Researcher: The target is a STAS domain-containing protein from Streptomyces, possibly just one domain of it: MVEIRGTIDLSTVPEIQVHTDAATAPHRAEVIVDLRPVQFLDCSALGLLCRARRRAVERDGRLALVCVRPWHLRILEATGLKELFRPLATVEEALKRKH

The starting binder is a 79-residue minibinder: MRVLSVPIQFENEGRKITFNVGAFDDDENFLVAAQPFGVSEEDVSKKDLEKLLEEIDKRKEIPEKVKEKAKEVVRKLIQ

Predicted complex (target, then binder):
Amino acid sequence: MVEIRGTIDLSTVPEIQVHTDAATAPHRAEVIVDLRPVQFLDCSALGLLCRARRRAVERDGRLALVCVRPWHLRILEATGLKELFRPLATVEEALKRKH
Amino acid sequence: MRVLSVPIQFENEGRKITFNVGAFDDDENFLVAAQPFGVSEEDVSKKDLEKLLEEIDKRKEIPEKVKEKAKEVVRKLIQ
Repeated sequence: MVEIRGTIDLSTVPEIQVHTDAATAPHRAEVIVDLRPVQFLDCSALGLLCRARRRAVERDGRLALVCVRPWHLRILEATGLKELFRPLATVEEALKRKH
Repeated sequence: MRVLSVPIQFENEGRKITFNVGAFDDDENFLVAAQPFGVSEEDVSKKDLEKLLEEIDKRKEIPEKVKEKAKEVVRKLIQ
């Protein structure tokens, strides 16, 4: 599970990417990204999420996204990513979800 | 990989509002988002977003590719 706090922006993405790359490296990795503690989510953060999901899927794993903040959900919908990530309200839901 | 971050500030209905309009462009993704800054997201009105559409067009430093995508995103936020 990858928990991200504070901001995800241009200055923090490289450090966070190290962790998401590591979490998505194993075959069939089950990765949860929890955005609930995140206050600012910009387009570089969206790019990071897309990279992490692609890495997991390429290795027969999955990435689940926990996201409840209304503006973040509106951005995901407006950018066409909501159907891709299908965000969940809690980590508990993410732990139960199967594809 | 190209990253753009442009603060767009304007006054609407007697108050100042700032949006950060950002673009992320790499080999696999072209993503544009707008995020209010310094105000609560729940205080952002439809009229604020309509004004943002106009203000994006005024910013010459924003490439046309990015402007068109940004306006598309903002229109969806209005809907």

Where is the site?

Modeller: It spans the target's helical residues Cys43, Ser44, Leu46, Gly47, Cys50, Arg54, Trp71, Arg74, Ile75, Ala78, Thr79 and Leu81, with Gln39 to Asp42 and Arg69 in loops. Structures and effects on binding alike are computed predictions, not measurements. The starting binder, our first parent sequence, has no reliable pose, so its contacts cannot be assigned.

Researcher: What does Gly22Val/Glu41Phe do, in the binder's second strand and a loop?

Modeller: The modelled interaction gets weaker, and the pose stays uncertain. Both edits add hydrophobic bulk and one removes a charge, but their effects cannot be separated.

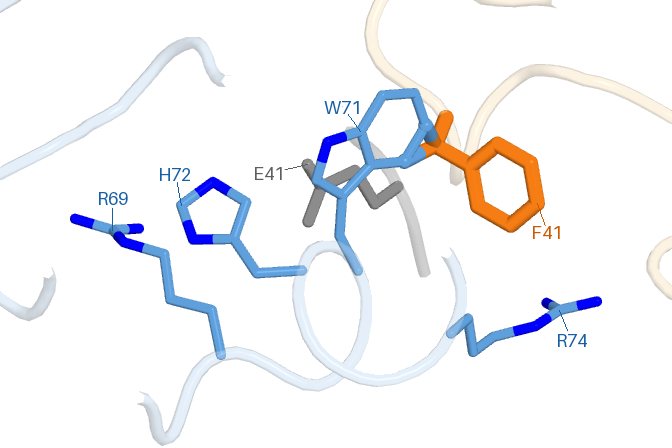
Glu41Phe with target Arg69, Trp71, His72 and Arg74; in close-ups the old side chain is gray, the new one orange and the target's residues blue. Dashes in these pictures mark polar contacts in a single prediction; the text follows the consensus of the predictions, so the two can differ.

Researcher: And Leu31Val/Val73Ile, in the third strand and second helix?

Modeller: This variant weakens the modelled interaction. One side chain loses a carbon and the other gains one, with no trustworthy pose to show which matters.

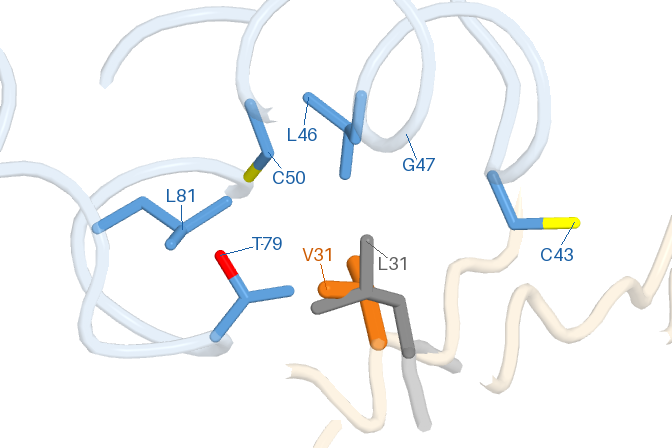
Leu31Val with target Cys43, Leu46, Cys50 and Thr79.

Researcher: What about Asp27Glu, in a binder loop?

Modeller: The modelled interaction is essentially unchanged. Glu27 keeps the negative charge and makes no lasting target contact, so its extra reach seems to go unused.

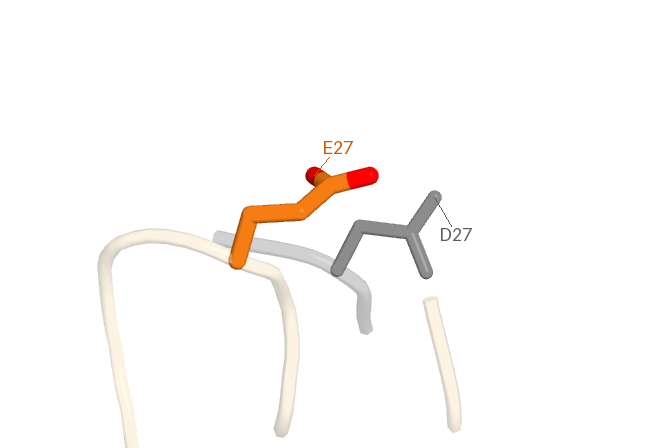
Asp27Glu, with no target residue close enough to draw.

Researcher: Gly22Pro/Glu41Asn returns to the second strand and loop position 41. How does it fare?

Modeller: The modelled interaction gets weaker, again without a settled pose. Proline lacks the backbone NH used in strand pairing, and asparagine removes a charge, so either could contribute.

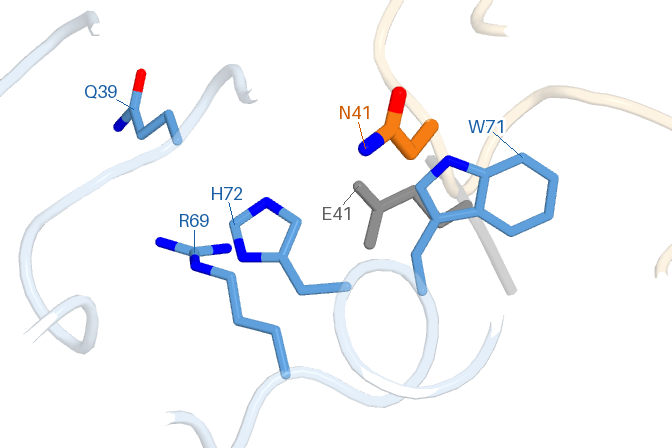
Glu41Asn with target Gln39, Arg69, Trp71 and His72.

Researcher: Glu41Asp/Val73Pro shortens the loop's acid and puts proline in the second helix. What follows?

Modeller: The modelled interaction stays about level. Proline usually disturbs a helix, but with the pose still unresolved, this is little evidence that it is tolerated.

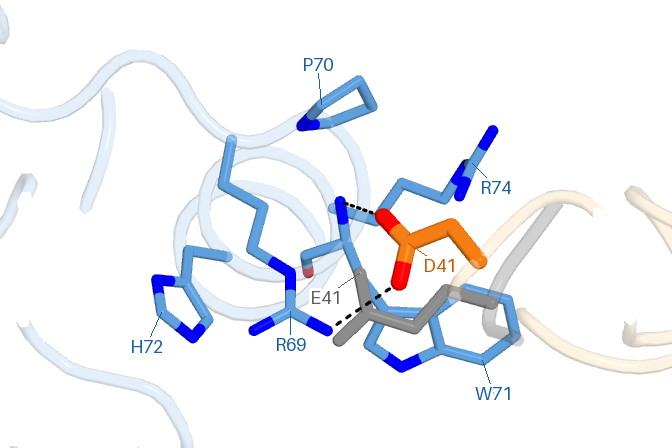
Glu41Asp with target Arg69, Trp71, His72 and Arg74.

Researcher: Suppose Glu41Asp has a different partner, as in Leu31Met/Glu41Asp?

Modeller: That gives a weaker modelled interaction and no dependable pose. Both variants replacing the binder's Leu31 lose ground, which may mean leucine's shape suits that strand, though neither isolates it.

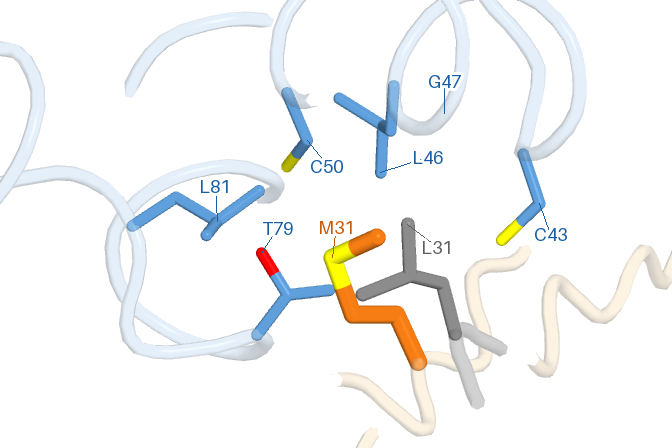
Leu31Met with target Cys43, Leu46, Cys50 and Thr79.

Researcher: Gly22Met/Ala23Tyr enlarges two neighbours in the second strand. What happens?

Modeller: The modelled interaction weakens, and placement remains uncertain. Every replacement of the binder's Gly22 accompanies a loss, perhaps because there is little room there, but each comes with a second edit.

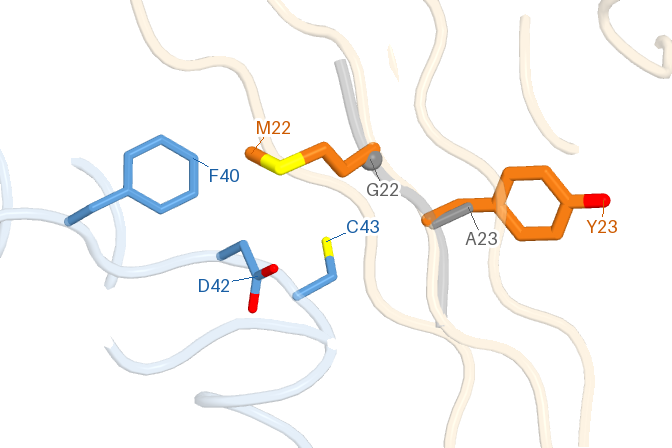
Gly22Met/Ala23Tyr with target Phe40, Asp42 and Cys43.

Researcher: And Leu77Lys alone, near the end of the second helix?

Modeller: Here the modelled interaction gets weaker. No reliable contacts explain it, but trading a branched hydrocarbon for a charged side chain may remove useful nonpolar surface.

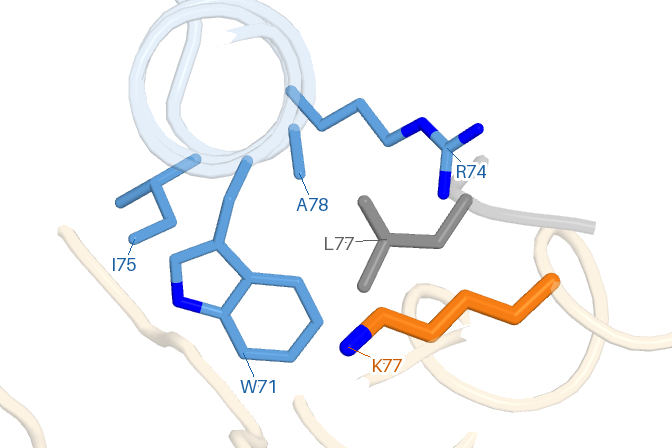
Leu77Lys with target Trp71, Arg74, Ile75 and Ala78.

Researcher: What about Gln35Met, in the third strand?

Modeller: It makes no real difference to the modelled interaction. A nonpolar side chain of similar length replaces the amide, and the pose remains undefined.

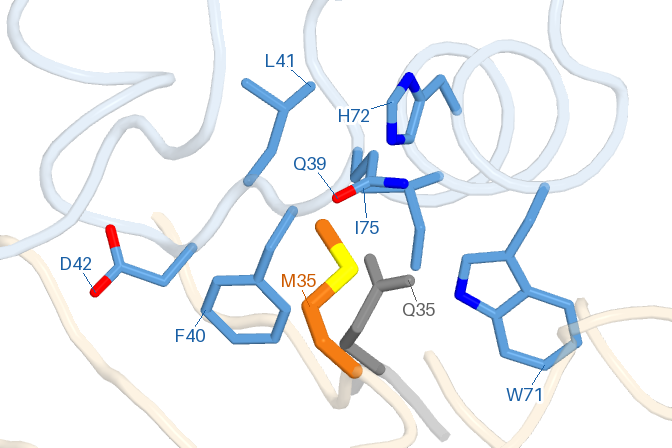
Gln35Met with target Phe40, Asp42, Trp71 and Ile75.

Researcher: Ala23Ser/Leu77Asn makes a strand position and a helix position polar. With what result?

Modeller: A weaker modelled interaction, still with no clear pose. That fits a preference for a hydrophobic residue at binder position 77, although Ser23 could share the cost.

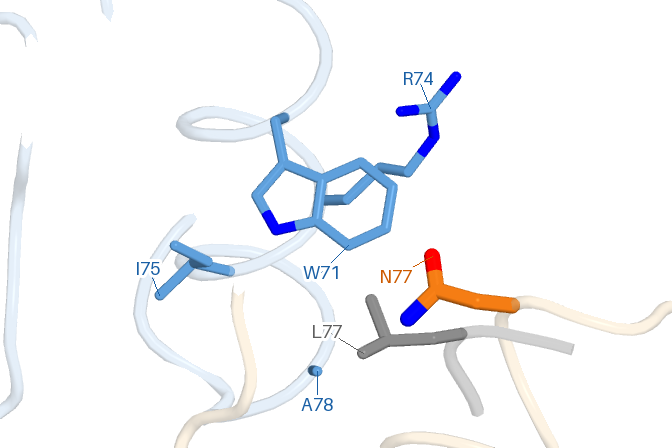
Leu77Asn with target Trp71, Arg74, Ile75 and Ala78.

Researcher: What does Ser5Arg do, in the first strand?

Modeller: The modelled interaction gets much stronger, and a defined pose appears. The binder's Arg5 forms a salt bridge with target Asp42, donates a hydrogen bond to target Ser44 and rests against target Leu10. Arginine's long, positively charged side chain can reach both polar partners, which probably fixes the binder in place as a short serine cannot. This variant becomes the parent sequence.

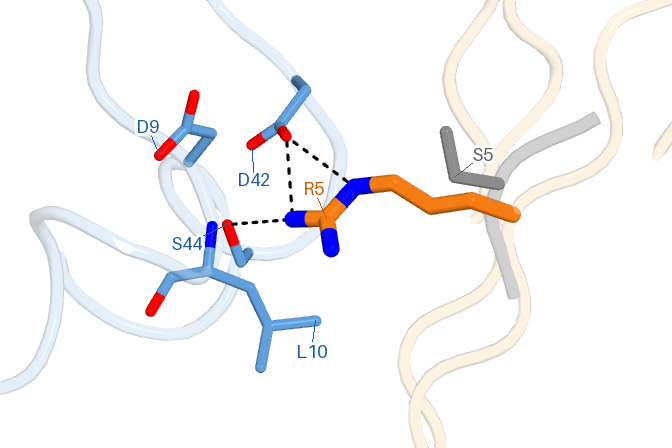
Ser5Arg with target Asp9, Leu10, Asp42 and Ser44.

Researcher: In that parent sequence, the binder's Asn12 in the first strand and Glu61 in a loop have no steady hold on the target. What about Asn12Ser/Glu61Asp?

Modeller: The modelled interaction gets stronger, and both edits join the parent sequence. Neither new residue engages the target consistently, and the binder's Val3 loses its contact with target Leu10, so the contacts don't explain the gain.

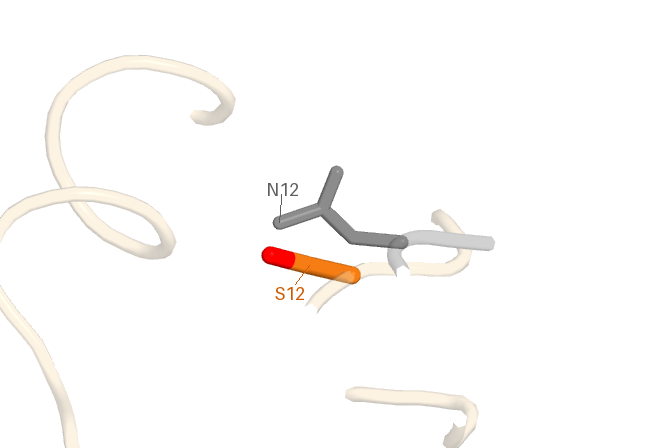
Asn12Ser, with no target residue within drawing range.

Researcher: The binder's Val32, in the third strand, only grazes target Leu46 and Thr79. How does Val32Trp compare?

Modeller: The modelled interaction becomes far weaker. Trp32 still just brushes those residues, while its neighbours rearrange. The binder's Glu28 loses its packing and salt bridge with target Arg54, and its Asn29 leaves target Cys50. Binder Asp26 and Leu31 take up those respective partners. The bulky ring probably displaces this stretch, and the substitute contacts apparently fail to compensate.

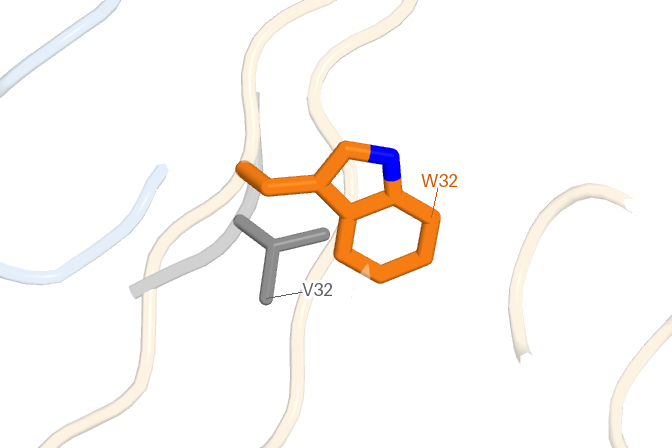
Val32Trp, with no target residue near enough to show.

Researcher: The binder's Arg5 holds target Asp42 and Ser44. Its Leu77 nestles against target Trp71, Arg74, Ile75 and Ala78, with a backbone hydrogen bond to Arg74. What does Arg5Tyr/Leu77Ser do?

Modeller: It weakens the modelled interaction sharply, and the defined pose is lost. Tyrosine cannot form the salt bridge, and serine offers little to a largely nonpolar patch. Two anchors probably go at once, though this variant cannot apportion the loss.

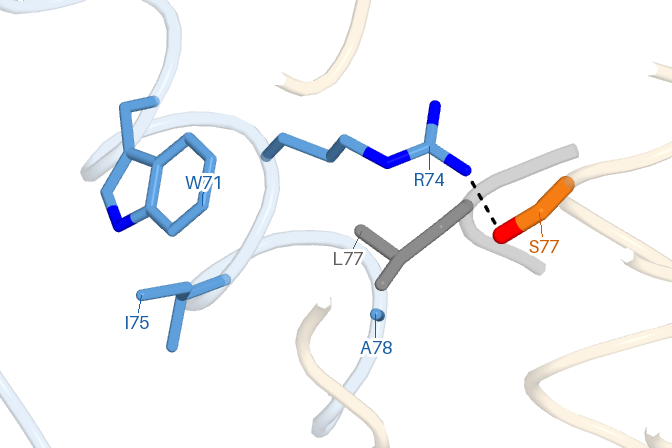
Leu77Ser with target Trp71, Arg74, Ile75 and Ala78.

Researcher: Binder Asp27 has no stable target contact, while Ala34, in the third strand, makes a backbone hydrogen bond to target Trp71. And with Asp27Glu/Ala34Ile?

Modeller: The modelled interaction strengthens, so both edits are carried forward. Glu27 finds no regular partner, Ile34 keeps the backbone bond, and the binder's Phe19 loses contact with target Trp71. Isoleucine favors strands and might steady this one. However, the contacts show no clear gain, and Asp27Glu alone was neutral only in an earlier parent sequence, so the credit remains uncertain.

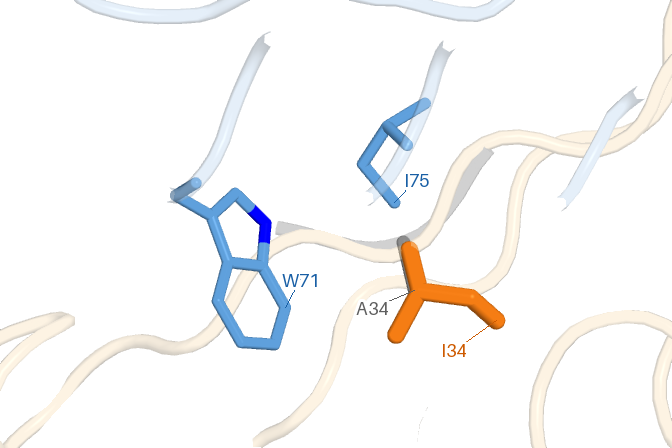
Ala34Ile with target Trp71 and Ile75.

Researcher: The binder's Arg5 still has its salt bridge to target Asp42 and hydrogen bond to target Ser44. What about Arg5Tyr alone?

Modeller: The modelled interaction gets weaker, though a pose survives. Tyr5 hydrogen-bonds to target Asp42 and lies against target Cys43, but the salt bridge and the Ser44 bond are gone. A neutral hydroxyl seems a poor substitute for arginine's charge and multiple donors. The larger loss with Arg5Tyr/Leu77Ser suggests that Leu77 matters too, although the parent sequences differ.

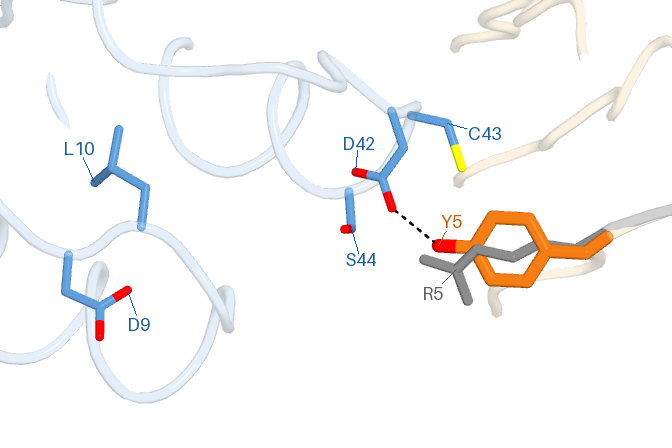
Arg5Tyr with target Leu10, Asp42, Cys43 and Ser44.

Researcher: The binder's Val3, in the first strand, makes only glancing contact with target Cys43 and Ser44. How does Val3Pro fare?

Modeller: A weaker modelled interaction results. Pro3 retains just a faint contact with target Ser44. So little contact is lost that the backbone is a likelier cause, since proline may distort the strand that presents Arg5.

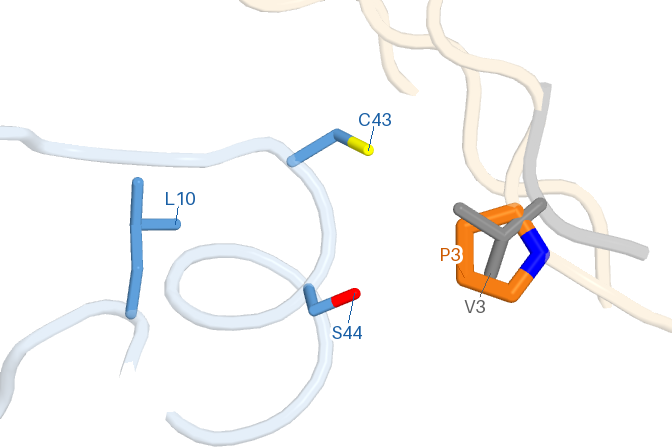
Val3Pro with target Leu10, Cys43 and Ser44.

Researcher: Glu28Asp/Val44Ser changes two binder loop residues. Glu28 lies along target Arg54 and forms a salt bridge with it, and Val44 leans on target Trp71. What happens?

Modeller: The modelled interaction gets much weaker, leaving no reliable pose. Aspartate keeps the charge but may be too short to pair well with the arginine, while serine gives up nonpolar contact with the tryptophan ring. Either or both could be responsible.

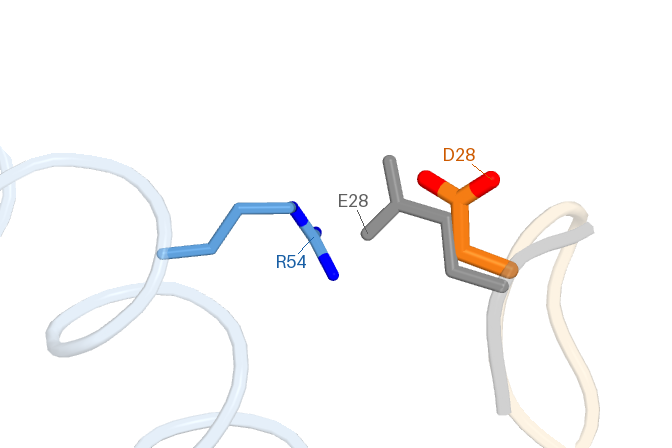
Glu28Asp with target Arg54.

Researcher: The binder's Ile34 bonds to target Trp71 through its backbone, and Leu77 sits against target Trp71, Arg74, Ile75 and Ala78. What does Ile34Leu/Leu77Phe do?

Modeller: The modelled interaction holds about steady, so the parent sequence stays. Leu34 preserves the backbone bond, and Phe77 meets the same target residues as leucine, keeping its backbone bond to Arg74. The binder's Ala33 gains contact with target Ile75. Both positions appear to accept another sizeable hydrophobic side chain, unless opposing effects cancel.

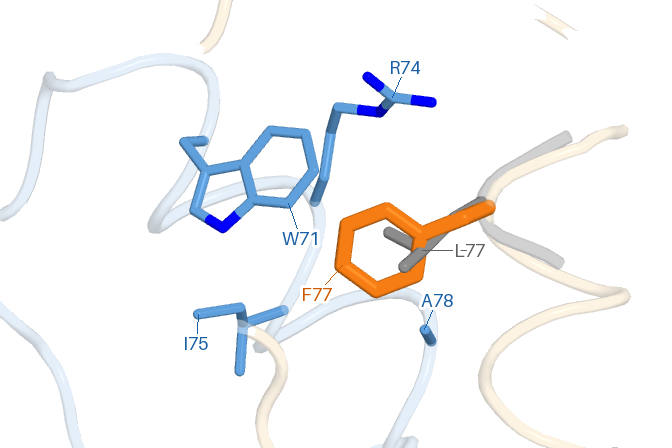
Leu77Phe with target Trp71, Arg74, Ile75 and Ala78.

Researcher: Which design comes out best overall?

Modeller: The one carrying Ser5Arg/Asn12Ser/Asp27Glu/Ala34Ile/Glu61Asp, with a confidently placed interface and a modelled interaction far stronger than at the start: MRVLRVPIQFESEGRKITFNVGAFDDEENFLVAIQPFGVSEEDVSKKDLEKLLEEIDKRKDIPEKVKEKAKEVVRKLIQ

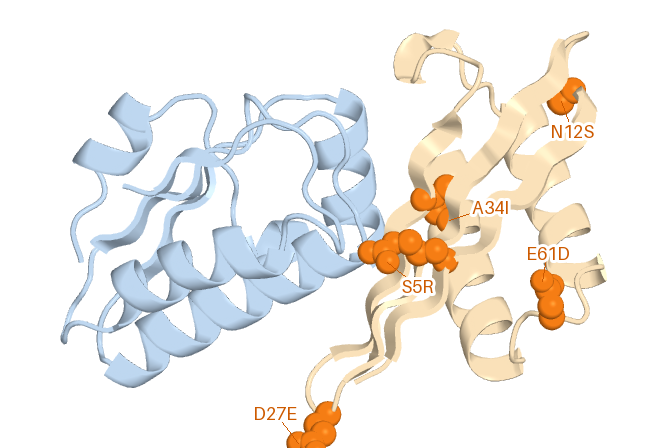
The whole final complex, with the target pale blue, the binder pale orange and the side chains that differ from the start as orange spheres.

Researcher: What does this target want from a binder?

Modeller: The predictions favor charged anchors around a largely nonpolar interface. The best supported is arginine at binder position 5, pairing with target Asp42 and Ser44. The binder's Glu28 and Glu41 form salt bridges with target Arg54 and Arg69 respectively, though neither is tested alone.

At binder position 77, the predictions favor a sizeable hydrophobic residue, leucine or apparently phenylalanine, against target Trp71, Arg74, Ile75 and Ala78. Target Trp71 is a hub, also meeting the binder's Pro36, Glu41, Val44 and the backbone of position 34, where isoleucine or leucine fits.

Packing completes the modelled interface. Binder Phe24 covers target Cys43, Ser44 and Gly47, while binder Asn29, Leu31 and Ala33 meet the target's Cys50, Leu46 and Asp42–Cys43 respectively. Binder Gln35 and Phe37 contact target Phe40, and binder Val73 and Lys76 contact target Thr79 and Ala78.

In the binder, the predictions argue against replacing Arg5, putting tryptophan at 32 or proline at 3, and making position 77 polar or charged. Less firmly, because the edits come in pairs, they discourage replacing Gly22 or Leu31, shortening Glu28, and making Val44 polar.